# Mutations in a minibinder against a Flavobacteriaceae acyl carrier protein

The serine of an Asp-Ser-Leu motif, where acyl carrier proteins typically bear their phosphopantetheine arm, marks one end of the site on this Flavobacteriaceae acyl carrier protein. The site continues along a helix into a loop, and the 93-residue minibinder faces it mainly with helices 2 and 5.

Target sequence: MKEQLIAIVKEALELENENVSLTDHLSSYESWDSLGRLSLMALIDESFDIQLSDEEFNSFETIEDLHKALVAKKQ

Starting binder: SPLEEQKRRARRLVEEARSAGDALRYVREQVAGMKSVVPPEAYDRFMRLSAGAEEATADEVVDIVFDFAERAHPIMLRLILRRLERFVEEENQ

Backbone model:
Amino acid sequence: MKEQLIAIVKEALELENENVSLTDHLSSYESWDSLGRLSLMALIDESFDIQLSDEEFNSFETIEDLHKALVAKKQ
Amino acid sequence: SPLEEQKRRARRLVEEARSAGDALRYVREQVAGMKSVVPPEAYDRFMRLSAGAEEATADEVVDIVFDFAERAHPIMLRLILRRLERFVEEENQ
């Protein structure tokens, strides 16, 4: 899940040419805007079959927070 | 064309739902939960057109969804159709 999630974040936020770490703050990316959030929401739905809401996305500071939320929803 | 194919897919999904009204109500719930990523004017128009969802026909549902899709980002249409597909699948289990 972790490696796949990092790849998805890179795709949604157009960070393919950058190092991306679980401890990175999502707000540090210029692409963390409404379109980037929509793209990420869509790719997570397609890849993991998990429907995240606006409120959940607002709660995440790091990619690690997102990963923990996805793990919790798969249980 | 890709657009016509998406319309045919949407029509099939709406017709496979228990009712067209249930399908539209579900889409309404999804759009409401994504309000921050929808242009405000598109959101207000969609909520106005989709009011009275219980009385919607299949043709009306498809028209309303694609009216919204024209005014929102193309990613939104993809997400809505995927979520509608799962909704219909779950109804039919």

All structures and effects on binding are computed estimates, not measurements. Each step mutates the working design, the best binder up to that point.

## Step 1: Trp37 and Glu83

The predicted verdict on tryptophan in place of Val37, with glutamate in place of Arg83, is reduced binding. Val37, in helix 2, touches target Ser34 and Leu38, while Arg83, in helix 5, pairs with target Asp45. The variant has no reliable placement, so crowding and charge repulsion are only possible causes.

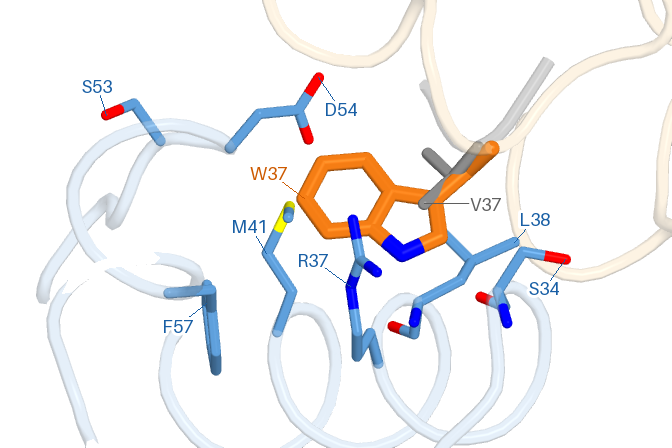
Tryptophan in place of Val37, overlaid on the earlier pose near target Ser34, Leu38 and Met41, with the old side chain gray, the new orange and target residues blue. These views use one predicted model apiece and draw its polar contacts as dashes; some don't hold up in repeat predictions, and the text doesn't count them.

## Step 2: Glu82

Glutamate in place of Arg82 likely makes a much looser binder. From helix 5, the arginine forms salt bridges with target Asp45 and Asp49 and hydrogen-bonds to the Asp45 backbone. The variant's position is uncertain, but a negative charge would be expected to repel this acidic patch.

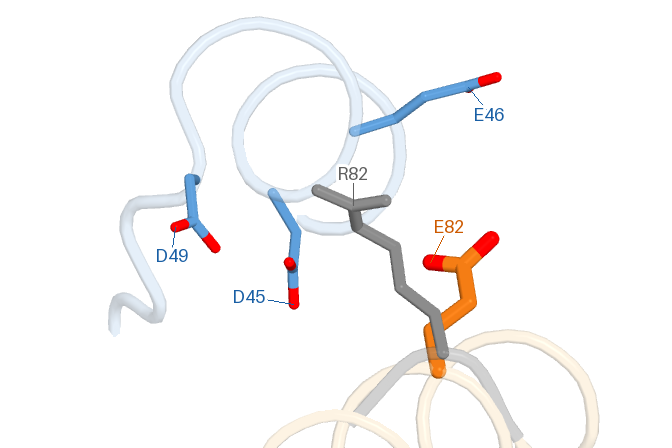
Glutamate in place of Arg82, with target Asp45, Glu46 and Asp49.

## Step 3: Leu37

Leucine in place of Val37 is a predicted winner and enters the working design. It keeps valine's contacts with target Ser34 and Leu38 and also reaches Arg37, Met41 and Asp54. The longer nonpolar side chain probably fills this space better.

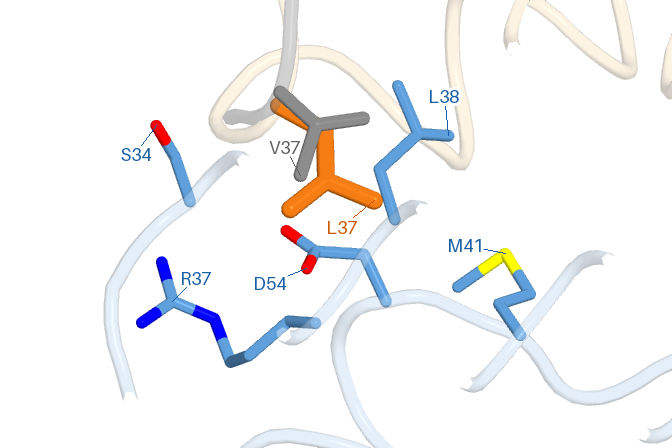
Leucine in place of Val37, with target Ser34, Arg37, Leu38, Met41 and Asp54.

## Step 4: Ile34 and Trp83

With isoleucine in place of Met34 and tryptophan in place of Arg83, computed binding is stronger, and both are kept. Ile34, in helix 2, rests against target Met41 as methionine did. Trp83 gives up the salt bridge to target Asp45 and only grazes Gln51, while binder Ile75 gains contact with target Leu35. Neither mutation can be credited alone.

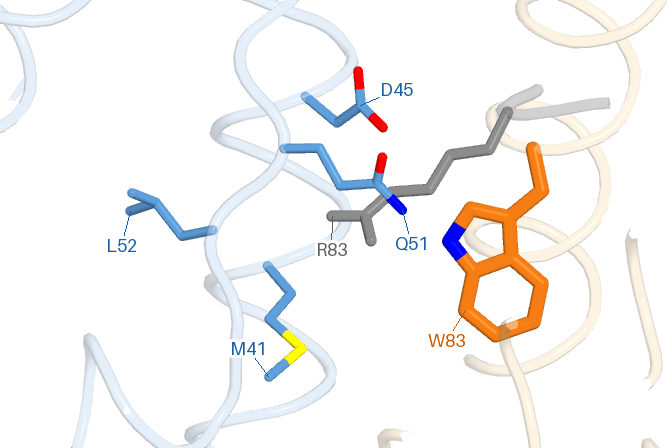
Tryptophan in place of Arg83, with target Met41, Asp45, Gln51 and Leu52.

## Step 5: Leu83

Leucine in place of Trp83 greatly diminishes modelled binding. Leucine makes no lasting target contact, and binder Ile75 and Leu79 lose target Leu35 and Met41, respectively. Tryptophan's bulk may help seat helix 5 despite its slight direct contact.

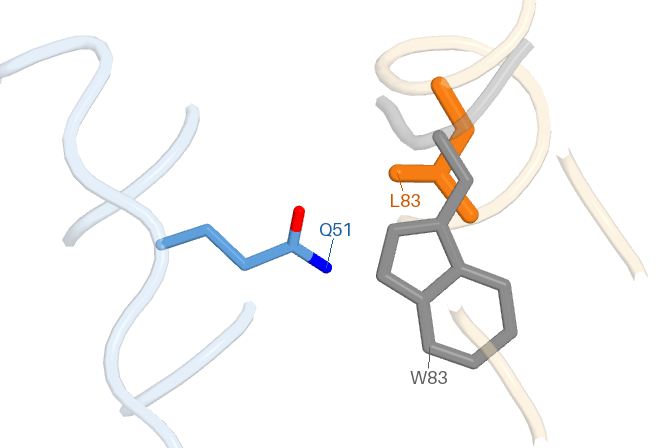
Leucine in place of Trp83, with target Gln51.

## Step 6: Leu82

With leucine in place of Arg82, the binder is predicted to end up much weaker. Leucine still lies against target Asp45 and Glu46 but forms neither the salt bridges nor the backbone hydrogen bond. Nonpolar contact apparently cannot replace them.

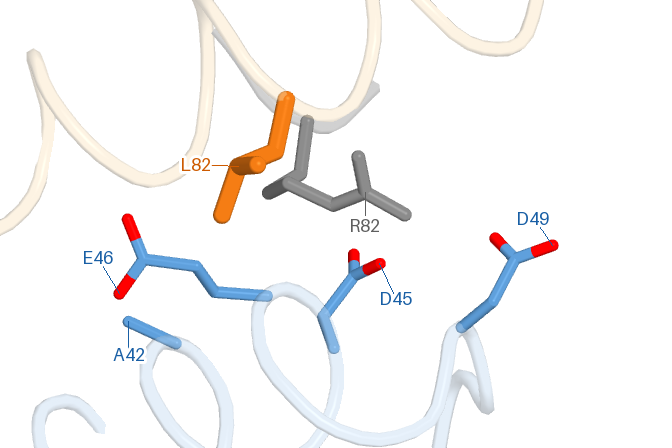
Leucine in place of Arg82, with target Asp45, Glu46 and Asp49.

## Step 7: Ser57

The computed verdict on serine in place of Thr57 is improved binding, and it is carried forward. Neither residue at this binder loop position holds a contact with the target, so the contacts do not explain the gain.

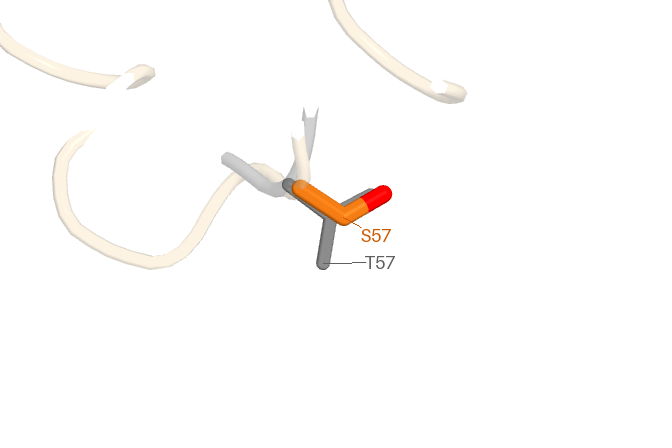
Serine in place of Thr57, with no target residue near enough to draw.

## Step 8: Val37

Valine in place of Leu37 likely loosens binding considerably. Valine touches target Ser34, Leu38 and Met41 but falls short of Asp54, and binder Leu79 loses target Met41. As in step 3, leucine's reach appears useful.

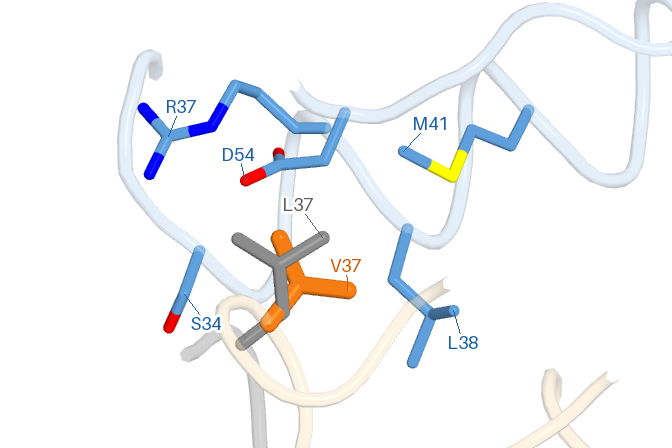
Valine in place of Leu37, with target Ser34, Leu38, Met41 and Asp54.

## Step 9: His78 and Ile86

Histidine in place of Arg78, with isoleucine in place of Arg86, is a heavy loser in the prediction. Both arginines lie in helix 5, where Arg78 pairs with target Glu46 and Arg86 with Asp45 and Asp49. The variant cannot be placed dependably; losing either charge could contribute.

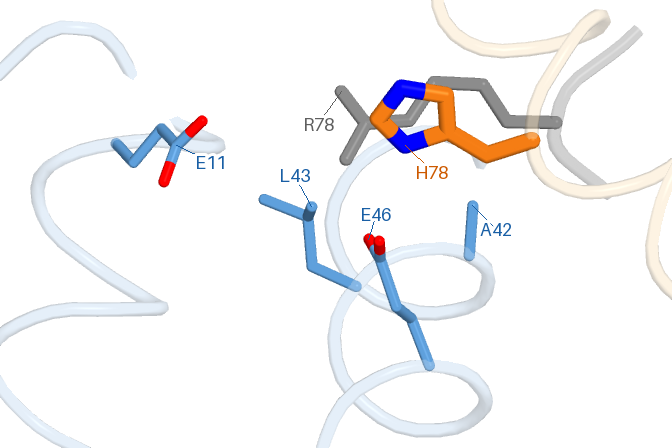
Histidine in place of Arg78, with target Ala42, Leu43 and Glu46.

## Step 10: Lys86

With lysine in place of Arg86, predicted binding is far weaker than in the working design. Lysine keeps the salt bridge to target Asp49 but not to Asp45, and binder Gln30 loses its hydrogen bond to target Gln51. Arginine's broad guanidinium group seems better suited to spanning the aspartates.

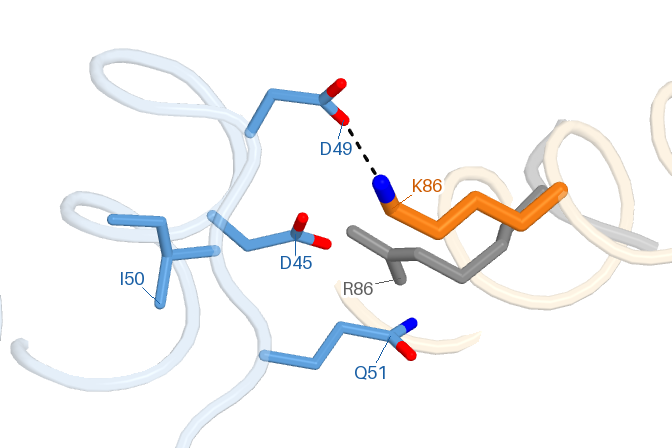
Lysine in place of Arg86, with target Asp45, Asp49 and Gln51.

## Step 11: Glu30 and Val86

Glutamate in place of Gln30, with valine in place of Arg86, sharply diminishes expected binding. Gln30, in helix 2, hydrogen-bonds to target Gln51, which Arg86 also touches. No trustworthy pose emerges, though valine cannot form salt bridges and glutamate adds negative charge near an acidic surface.

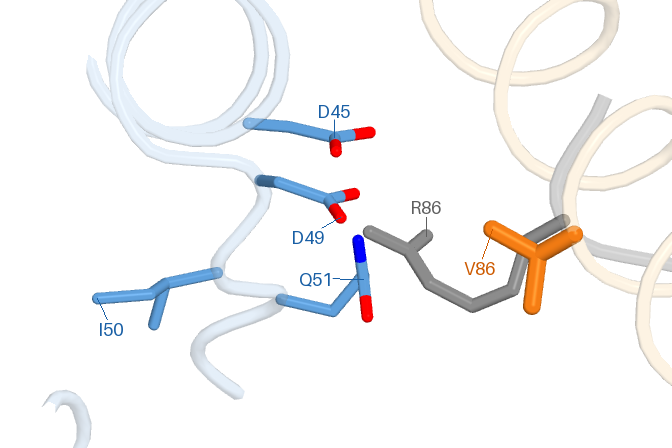
Valine in place of Arg86, with target Asp45, Asp49 and Gln51.

## Step 12: Lys82 and Asn86

Lysine in place of Arg82 and asparagine in place of Arg86 leave a much weaker binder in the model. Lys82 keeps the salt bridges to target Asp45 and Asp49 but loses the backbone hydrogen bond. Neutral Asn86 only brushes target Asp49 and Gln51. Either mutation may be responsible.

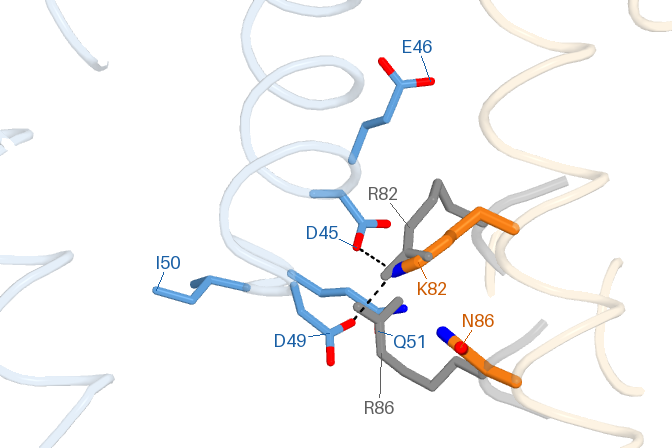
Lysine in place of Arg82 and asparagine in place of Arg86, with target Asp45, Glu46, Asp49 and Gln51.

## Step 13: Tyr78

The predicted verdict on tyrosine in place of Arg78 is greatly reduced binding. The ring lies against target Ala42 and Glu46, but the salt bridge to Glu46 disappears, as does binder Arg82's contact with that residue. Charge pairing probably matters more here than added surface.

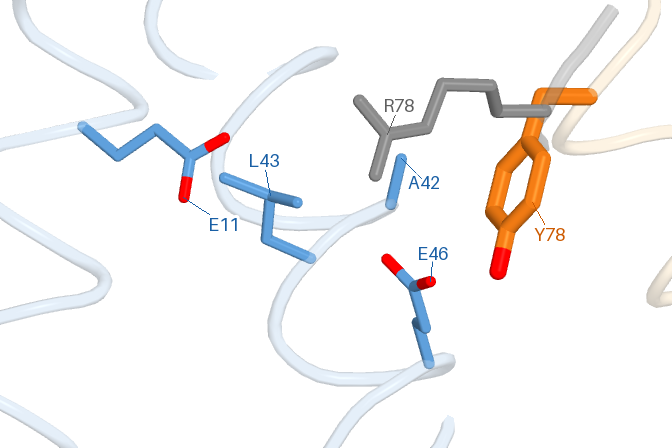
Tyrosine in place of Arg78, with target Ala42, Leu43 and Glu46.

## Step 14: Thr50 and Arg83

Threonine in place of Ser50, with arginine in place of Trp83, likely makes a far looser binder. Binder position 50, in helix 3, stays clear of the target. Arg83 regains its salt bridge to target Asp45, but binder Arg82 and Gln30 lose their hydrogen bonds. The arginines may compete for Asp45, although threonine could also contribute.

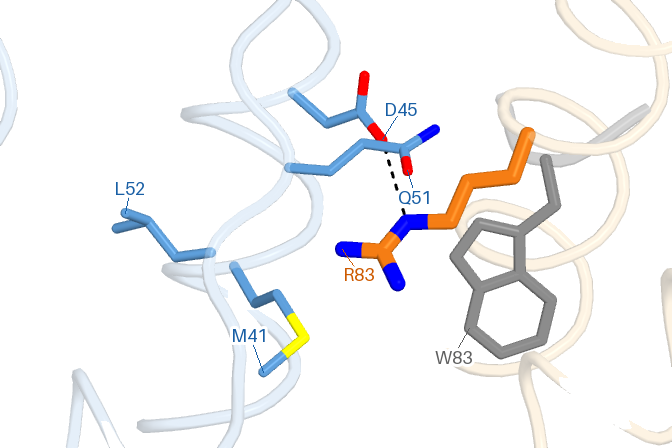
Arginine in place of Trp83, with target Met41, Asp45, Gln51 and Leu52.

## Step 15: His75

Histidine in place of Ile75 is a predicted loser. This helix 5 position keeps target Ser39 but loses Leu35, while binder His73, in a nearby loop, gains hydrogen bonds to target Ser39 and the Leu35 backbone. These apparently do not offset the lost nonpolar contact.

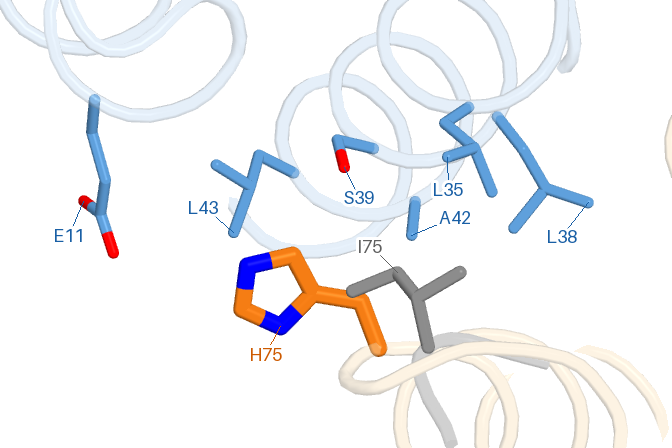
Histidine in place of Ile75, with target Leu35, Leu38, Ser39 and Ala42.

## Step 16: Arg6 and Ile76

With arginine in place of Gln6 and isoleucine in place of Met76, computed binding is stronger, and both join the working design. Position 6, in helix 1, has no persistent target contact. Ile76, in helix 5, meets target Leu38 as methionine did, and binder Leu37 gains target Met41. Closer nonpolar packing is plausible, but the mutations' effects are not separated.

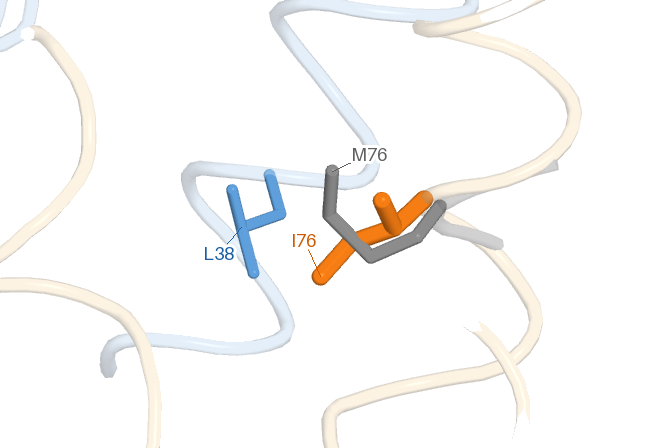
Isoleucine in place of Met76, with target Leu38.

## Step 17: Arg37 and Glu86

Arginine in place of Leu37, with glutamate in place of Arg86, severely diminishes predicted binding. The variant has no credible pose. Arginine would bring charge to the nonpolar contact with target Leu38 and Met41, and glutamate would face target Asp45 and Asp49; either could be harmful.

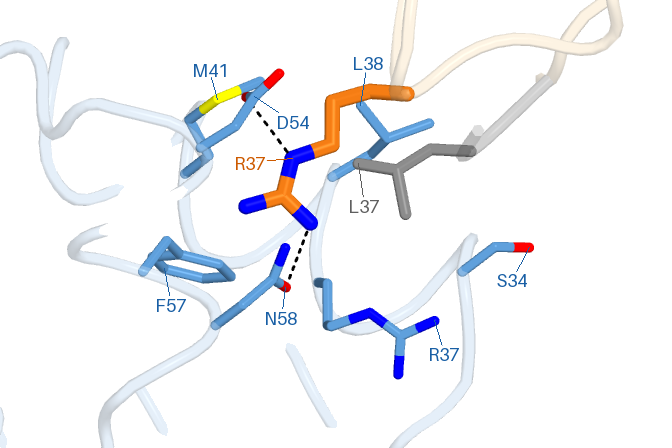
Arginine in place of Leu37, with target Ser34, Arg37, Leu38, Met41 and Asp54.

## Step 18: His79

With histidine in place of Leu79, the binder is expected to end up much weaker. From helix 5, histidine retains contact with target Met41 and Ala42 and adds Leu38, including a backbone hydrogen bond, but binder Leu37 loses target Met41. A polar ring probably suits this hydrophobic patch poorly.

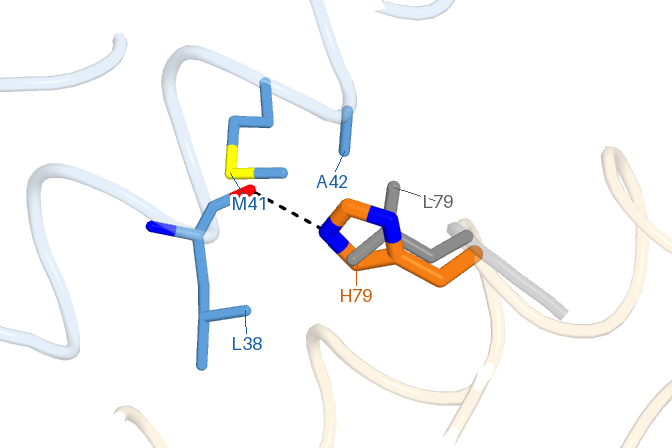
Histidine in place of Leu79, with target Leu38, Met41 and Ala42.

## The final design

The best design comes from step 16 and carries Arg6, Ile34, Leu37, Ser57, Ile76 and Trp83. It is predicted to bind far better than the starting binder, with a confidently modelled interface.

Final binder: SPLEERKRRARRLVEEARSAGDALRYVREQVAGIKSLVPPEAYDRFMRLSAGAEEASADEVVDIVFDFAERAHPIILRLILRWLERFVEEENQ

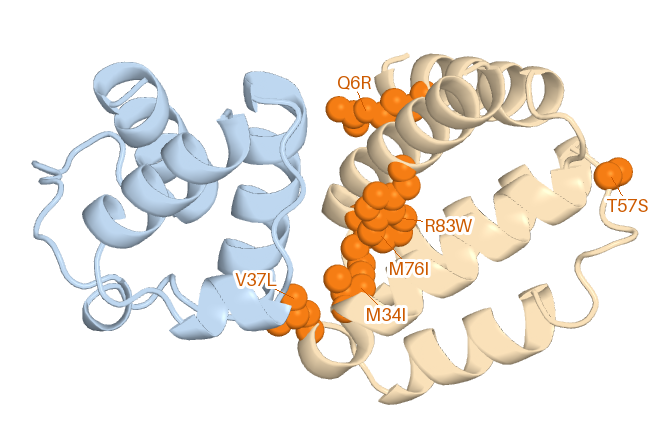
The final complex, with the target pale blue, the binder pale orange and side chains that differ from the start as orange spheres.

## What the target wants

The predictions favor aliphatic side chains over the target's Leu35, Leu38, Met41 and Ala42. Leucine at binder positions 37 and 79 and isoleucine at 75 have support from single mutations, while Ile34 and Ile76 each arrive alongside another mutation.

Against the target's acidic edge, they favor binder Arg78 for Glu46, and Arg82 and Arg86 for Asp45 and Asp49. Binder Gln30 and Ser36 add hydrogen bonds to target Gln51 and Asp54. Tryptophan is preferred at binder position 83 and serine at 57, although direct contacts explain neither well.

The predictions argue against shortening binder Leu37, placing histidine in the nonpolar patch, or neutralizing or reversing the charges at 78, 82 and 86. Even lysine falls short at 86, and a new hydrogen bond or salt bridge does not by itself predict tighter binding.